Student: The target is a polyketide cyclase from Luteimonas.

Its sequence: MQLPDTIASFFAIGNGADPAGLRDCFTANAVVQDERQTHTGIAAIESWLADARAASEWRAEPFGIAGDADHPVVQVHLSGSFPGSPVTLAYRFAMVDGRIAALEIR

The starting minibinder: SEEEVEKQRNVLLDLVRELVKKTGNAGKAEEVAEKVEKIVEGMENYSLFPAALFVWRKIKKEDASDKDVKDVLDEIEELAQ

A model of the two together, with the target as the first chain:
């Protein structure tokens, strides 16, 4: 499956790749909405992902992409040690200049 | 998919039953699960999944109690809004 490079990097980092590139995936004031919580800015987003990694073992596996280049929606199989695994979620992105300005996980 | 939503709903309901039984109220497990089922009617995975995680975190407590059941019901009601 073909993803925009920035989005592919984001998923790779979440799945265990070197987190050093996470800040380069996002715009400076990017927003992530996950579990009805809002994380604004690079530091908050880094903490969000680190907390998610610490909470349980999981892997996010993209299997579909739709929408236009500025608002891609990626279908994801999320699997791990949590109950109900696997679950299908939609990652809804807003892109600005090839970086993630907003991500809503639904 | 309808199948995946149904799966996740059933996961949530089973977790609710487990929590209620853990608090020593096994006779109330189905009653509470039926209440939750009505509250979550029409929810999609993005709400059902966080709800299930919230219940799961309560089950993992050594001292789960009636307060935890109340907290779960309150959280699920809030997610339903």
């Amino acid at each position: 499956m073909q993803l925009p490079d920035t989005i592919a990097s984001f998923f790779a980092i979440g799945n265990g790749a070197d987190p050093a590139g996470l800040r380069d995936c996002f715009t400076a004031n990017a927003v992530v909405q996950d579990e009805r919580q809002t994380h604004t800015g690079i530091a908050a987003i880094e903490s969000w992902l680190a907390d998610a990694r610490a909470a349980s073992e999981w892997r996010a596996e993209p299997f579909g992409i739709a929408g236009d280049a500025d608002h891609p929606v990626v279908q994801v199989h999320l699997s791990g040690s949590f109950p109900g695994s696997p679950v299908t979620l939609a990652y809804r992105f807003a892109m600005v200049d090839g970086r993630i300005a907003a991500l809503e996980i639904r | 998919s309808e199948e995946e939503v149904e799966k996740q709903r059933n996961v949530l309901l089973d977790l609710v039953r487990e929590l209620v039984k853990k608090t020593g109220n096994a006779g109330k497990a189905e009653e509470v699960a039926e209440k939750v089922e009505k509250i979550v009617e029409g929810m999609e995975n993005y709400s059902l999944f966080p709800a299930a995680l919230f219940v799961w975190r309560k089950i993992k407590k050594e001292d789960a109690s009636d307060k935890d059941v109340k907290d779960v019901l309150d959280e699920i009601e809030e997610l339903a809004q």

All structures and binding effects discussed here are computed predictions, not measurements.

What do the binder mutations Leu15Asp and Leu53Phe do together?

Tutor: Leu15 rests against target Pro83, while Leu53 grazes target Glu35, Phe82 and Pro83. Predicted binding is greatly reduced, and no reliable pose emerges. Putting a charge against the proline ring may be costly, but the bulkier phenylalanine could also be responsible.

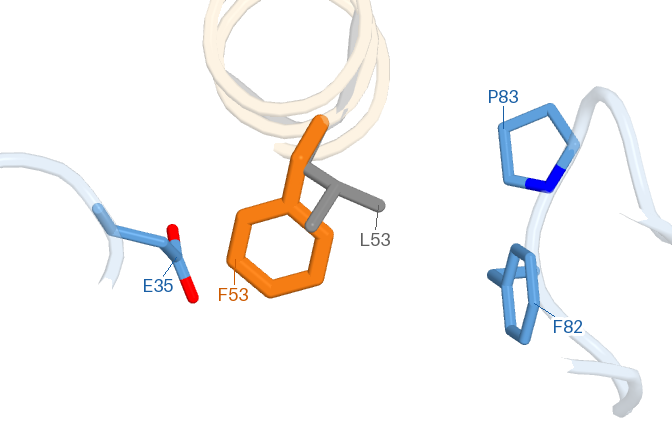
Leu53Phe, laid onto the earlier design's pose near Glu35, Phe82 and Pro83, with the old side chain gray, the new one orange and target residues blue. Dashes in these pictures mark polar contacts in a single prediction; the discussion ignores those that don't recur across predictions.

Student: What about Glu4Lys with Arg57Tyr?

Tutor: Glu4 hydrogen-bonds to target Thr88, including its backbone, and Arg57 forms a salt bridge with target Glu35. The pair sharply reduces predicted binding, leaving the binder's placement uncertain. Lysine cannot accept those hydrogen bonds and tyrosine lacks the positive charge, so either loss could matter.

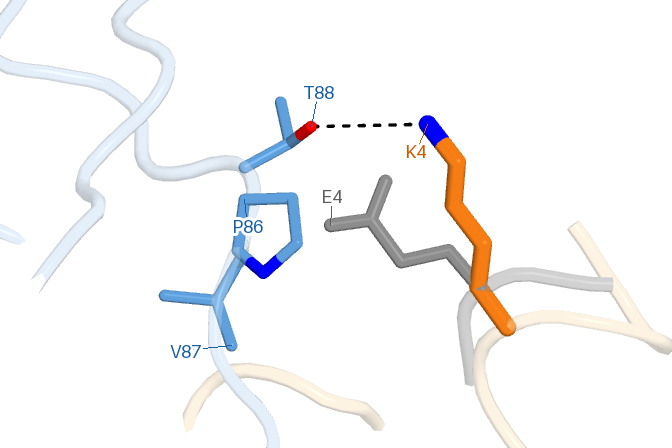
Glu4Lys beside target Pro86, Val87 and Thr88.

Student: How does Glu78Val fare?

Tutor: Glu78 only brushes target Arg36. Predicted binding is essentially unchanged, so the starting design remains the running best. Valine makes the same glancing contact, suggesting that the negative charge contributes little here.

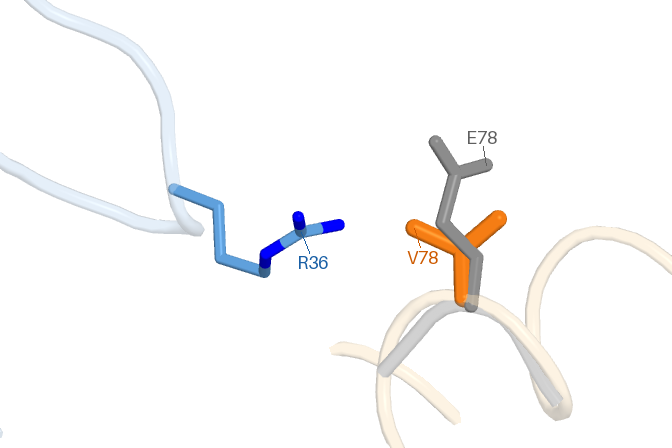
Glu78Val near target Arg36.

Student: And Phe49Tyr?

Tutor: Phe49, on helix 3, nestles against target Leu78, Phe82, Val87 and Leu89. Here predicted binding is reduced. There is no dependable pose to inspect, but in this design the added hydroxyl may be awkward to fit against such a nonpolar patch.

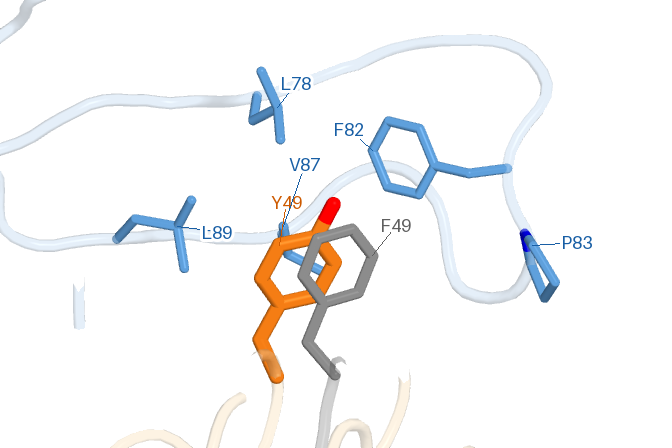
Phe49Tyr with target Leu78, Phe82, Pro83, Val87 and Leu89.

Student: What happens with Gln8Tyr?

Tutor: Gln8, on helix 1, hydrogen-bonds to the target backbone at Gly84 and Pro86 and lies against Gly84 and Val87. The mutation reduces predicted binding, and the complex is poorly defined. Perhaps a rigid ring cannot readily replace the flexible amide as this binder sits.

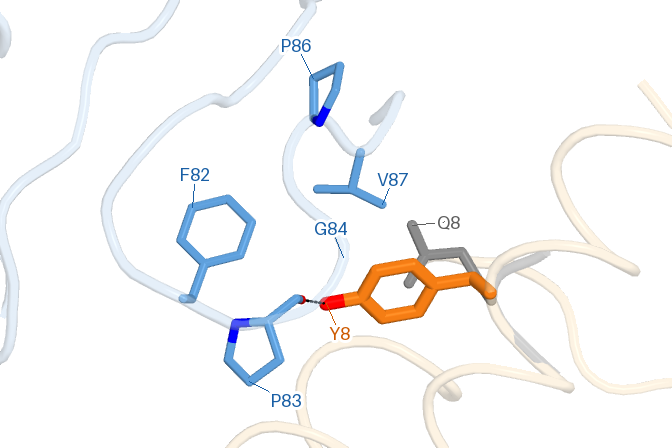
Gln8Tyr with target Phe82, Pro83, Gly84, Pro86 and Val87.

Student: Suppose Gln8Asn, Leu53Arg and Leu79Pro come together?

Tutor: Gln8 holds the target loop's backbone, Leu53 skims the interface, and Leu79 leans on target Arg36. Predicted binding is much reduced, with no trustworthy pose. A shorter amide, a charge near target Phe82 and a proline disturbing helix 4 are all plausible causes.

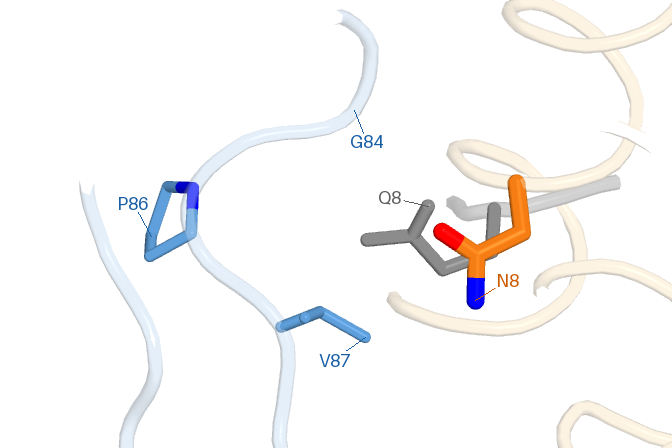
Gln8Asn near target Gly84, Pro86 and Val87.

Student: What does Glu78Met do?

Tutor: It replaces the helix 4 glutamate at the fringe of target Arg36. Predicted binding stays about the same, and the mutation is not kept. Methionine finds no lasting target contact, which again suggests a peripheral position.

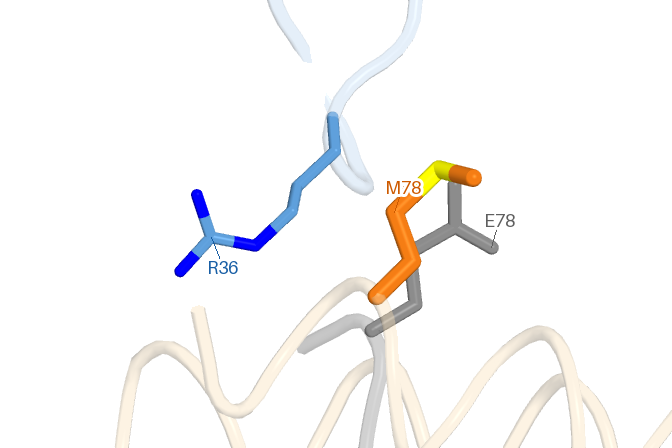
Glu78Met near target Arg36.

Student: And Gln8Thr with Leu53Lys?

Tutor: Gln8 bonds to the backbone of target Gly84 and Pro86, and Leu53 lightly touches target Glu35, Phe82 and Pro83. This mutant has reduced predicted binding and no clear placement. Threonine may be too short to reach the loop, or lysine may suit its nonpolar neighbors poorly.

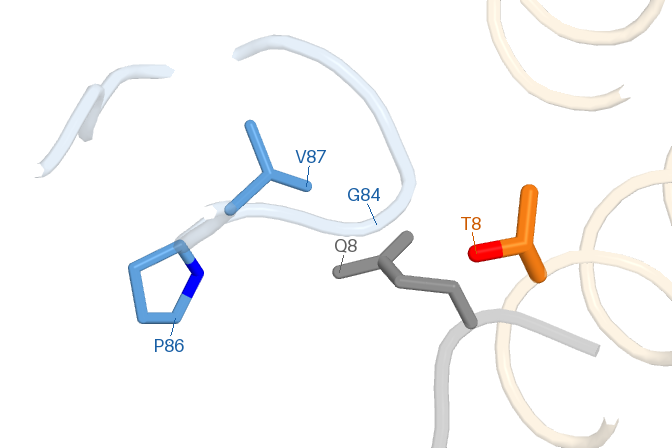
Gln8Thr near target Gly84, Pro86 and Val87.

Student: How about Lys7Leu, Val11His and Leu53Ile?

Tutor: Lys7 hydrogen-bonds to the backbone of target Pro86, Val11 sits against target Pro83 and Gly84, and Leu53 makes only slight contact. Predicted binding is strongly reduced, and the pose is unresolved. Leucine's side chain cannot donate that bond, histidine may crowd the loop, and isoleucine branches differently, but their effects cannot be separated.

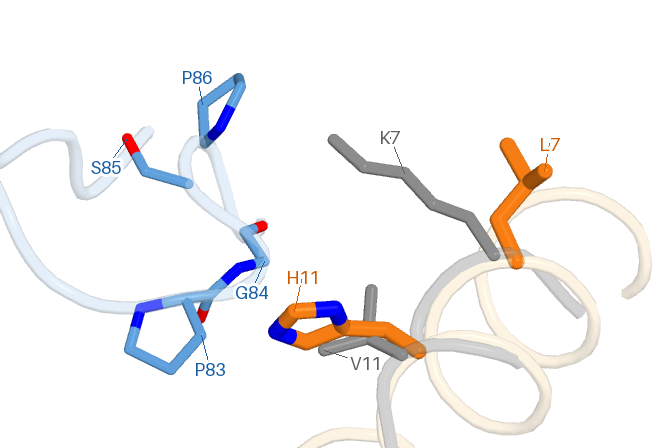
Val11His and Lys7Leu, laid onto the earlier design's pose beside target Pro83, Gly84, Ser85 and Pro86.

Student: What comes of Pro50Ser?

Tutor: Pro50 lies within helix 3 and grazes target Glu35. Predicted binding is improved, making this mutant the running best. Serine still scarcely touches Glu35, but binder Tyr46 gains a hydrogen bond to target Asp34 and contacts with target Leu89 and Ile105. The benefit is probably indirect: removing proline restores a backbone NH and may let the helix settle better.

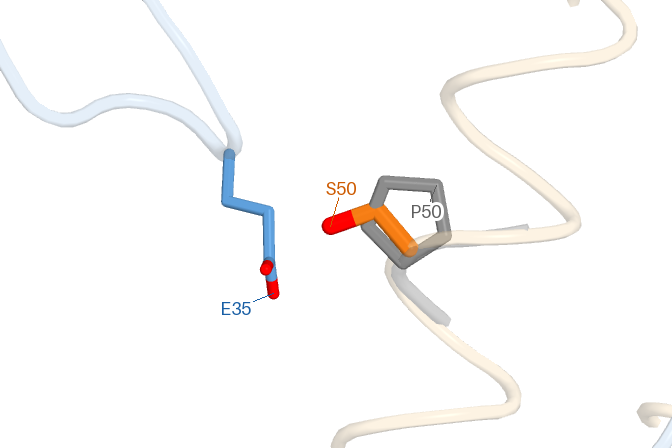
Pro50Ser near target Glu35.

Student: With Ser50 in place, what do Gln8Tyr and Phe49Tyr do together?

Tutor: Gln8 now bonds to the backbone of target Gly84, and Phe49 contacts target Leu78, Phe82 and Val87. Predicted binding is roughly unchanged, so neither is kept. Tyr8 hydrogen-bonds to the target backbone at Pro83, Gly84 and Ser85, Tyr49 trades target Leu78 for Leu89, and binder Val11 loses target Gly84. Each mutation was harmful alone in the starting design, so their tolerance here may depend on Ser50 or on each other.

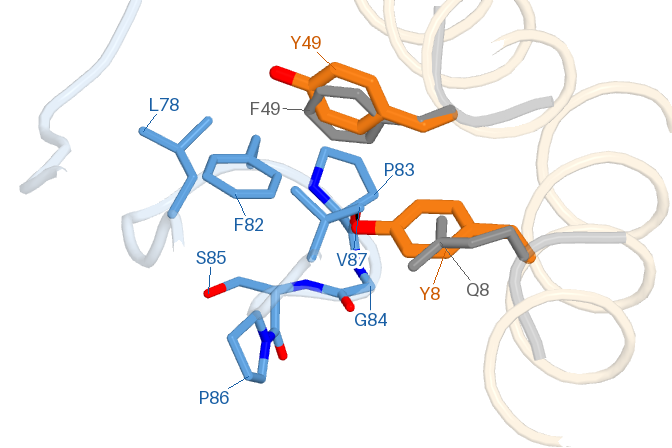
Gln8Tyr and Phe49Tyr with target Leu78 and the stretch from Phe82 to Val87.

Student: What about Gln8Asn, Asn25His and Ser50Met?

Tutor: Gln8 bonds to target Gly84, Asn25 occupies a loop without steady target contact, and Ser50 brushes target Glu35. Together they greatly reduce predicted binding. Asn8 merely grazes target Val87, while His25 and Met50 make no stable contact. Binder Leu79 gains contact with target Glu35, but binder Arg57 loses its salt bridge there. The lost polar interactions may explain the decline.

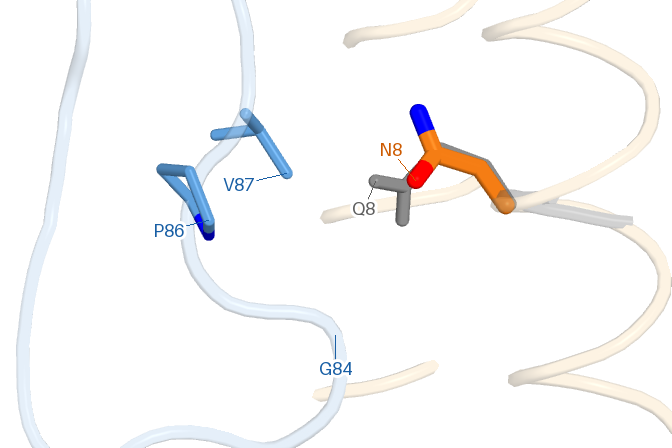
Gln8Asn beside target Gly84, Pro86 and Val87.

Student: And Glu34Lys, Asn45Val and Ser47Lys?

Tutor: Binder Glu34, on helix 2, and Ser47, on helix 3, have no steady target contact, while Asn45 hydrogen-bonds to the backbone of target Thr88. Predicted binding is greatly improved, and all three join the running best.

Lys34 still makes no steady contact, Val45 skims target Val87 and Thr88, and Lys47 lies against target Glu35. Binder Ser50 also settles against Glu35, and binder Phe54 meets target Arg36. Binder Tyr46 exchanges target Asp34, Leu89 and Ile105 for a hydrogen bond to Arg106. Positive charge near Glu35 may favor this rearrangement, though no single mutation can be credited.

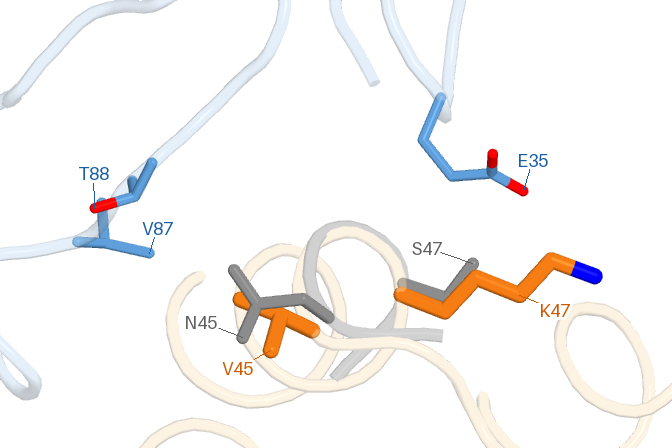
Asn45Val and Ser47Lys with target Glu35, Val87 and Thr88.

Student: How do Leu15Ile and Leu53His fare?

Tutor: Leu15 rests on target Pro83, and Leu53 just reaches target Phe82 and Pro83. Predicted binding is reduced. Ile15 retains its contact and His53 presses on Phe82, while binder Lys60 bonds to the backbone of target Ala55 and binder Leu79 meets target Arg36. However, binder Lys47 and Phe54 lose target Glu35 and Arg36, respectively, which may outweigh those gains.

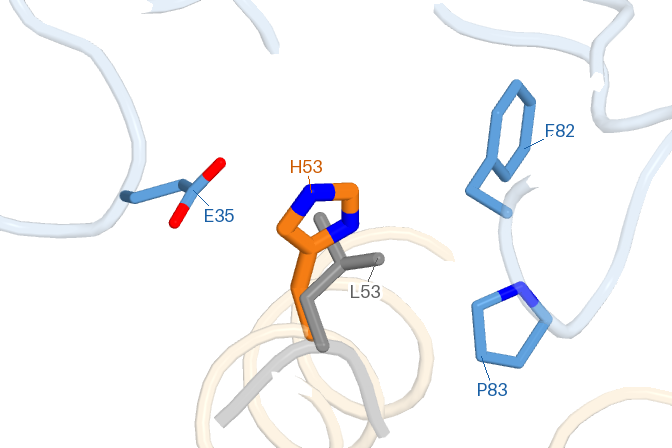
Leu53His near target Glu35, Phe82 and Pro83.

Student: What happens with Val11Thr and Leu79Lys?

Tutor: Val11 contacts target Pro83 and Gly84, and Leu79 now lies against target Glu35. The pair improves predicted binding and is carried forward. Thr11, similar in shape to valine, preserves the loop contacts. Lys79 adds a salt bridge to Glu35, despite approaching the target's positive Arg36. Binder Ser50 gains a hydrogen bond to Glu35, and binder Glu44 a salt bridge to target Arg106. Better charge pairing is a likely reason, although Thr11 may contribute.

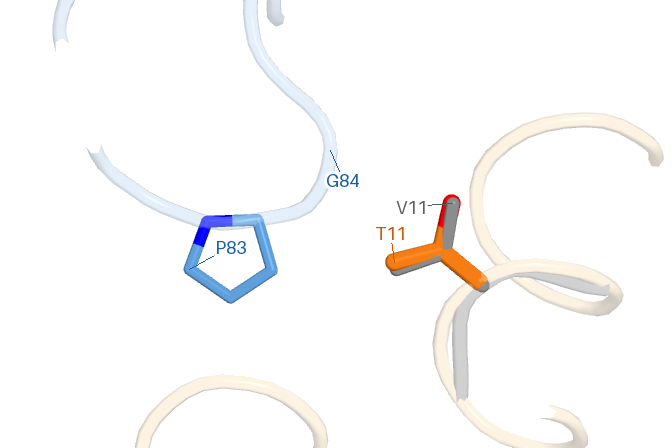
Val11Thr beside target Pro83 and Gly84.

Student: What does Leu15Phe do on its own?

Tutor: Leu15 still sits against target Pro83. Predicted binding is severely reduced, with no reliable pose. Since phenylalanine is also nonpolar, size and shape probably matter at this position.

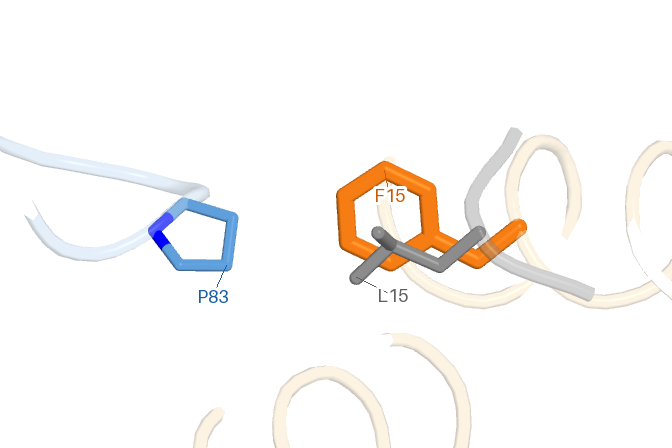
Leu15Phe beside target Pro83.

Student: And Leu53Ile with Glu75Tyr?

Tutor: Leu53 brushes target Phe82 and Pro83, while Glu75 forms a salt bridge with target Arg36, close to the like charge of target Glu35. The result is greatly reduced predicted binding. Ile53 packs more closely, Tyr75 lies against Arg36, and binder Tyr46 gains bonds to the target backbone at Glu35 and Ile105. But the salt bridge disappears, binder Glu4 loses a hydrogen bond and packing with target Thr88, and binder Gln8 loses target Val87. The binder may shift at helix 1's expense.

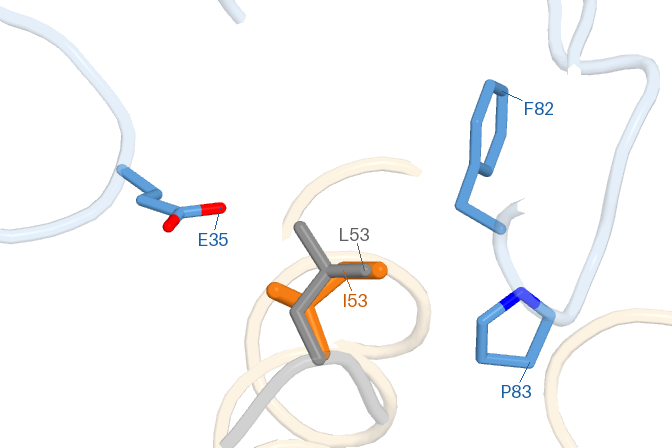
Leu53Ile near target Glu35, Phe82 and Pro83.

Student: Which design is best overall?

Tutor: The one carrying Val11Thr, Glu34Lys, Asn45Val, Ser47Lys, Pro50Ser and Leu79Lys. Its predicted binding is greatly improved over the start, and its interface is modelled with confidence.

Its sequence: SEEEVEKQRNTLLDLVRELVKKTGNAGKAEEVAKKVEKIVEGMEVYKLFSAALFVWRKIKKEDASDKDVKDVLDEIEEKAQ

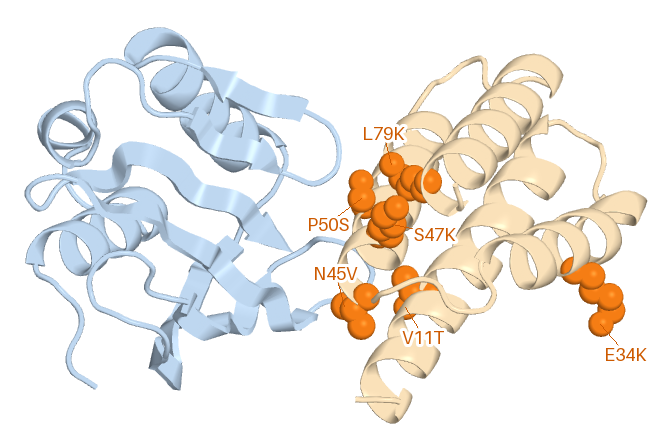
The final complex, with the target pale blue, the binder pale orange and side chains that differ from the start as orange spheres.

Student: So what does this target want from a binder?

Tutor: The predictions favor hydrogen-bonding side chains on helix 1, with Glu4, Lys7 and Gln8 engaging the target from Gly84 to Thr88, largely through its backbone. Target Pro83 is best met by a compact valine or threonine at binder position 11 and leucine at 15. On helix 3, aromatic Phe49 and Trp56 cover the nonpolar patch around target Phe82.

They also favor polar partners for the target's charges: binder Lys47, Ser50 and Lys79 around Glu35, binder Glu75 opposite Arg36, and binder Glu44 and Tyr46 at Arg106. Binder position 78 tolerates valine or methionine.

They argue against proline at binder position 50, aspartate or phenylalanine at 15, and shorter side chains at 8, although the aspartate and the shorter residues appear only in combinations. With the same caveat, binder Leu53 is best left alone: every mutant replacing it has reduced predicted binding, even when the new side chain makes closer contact.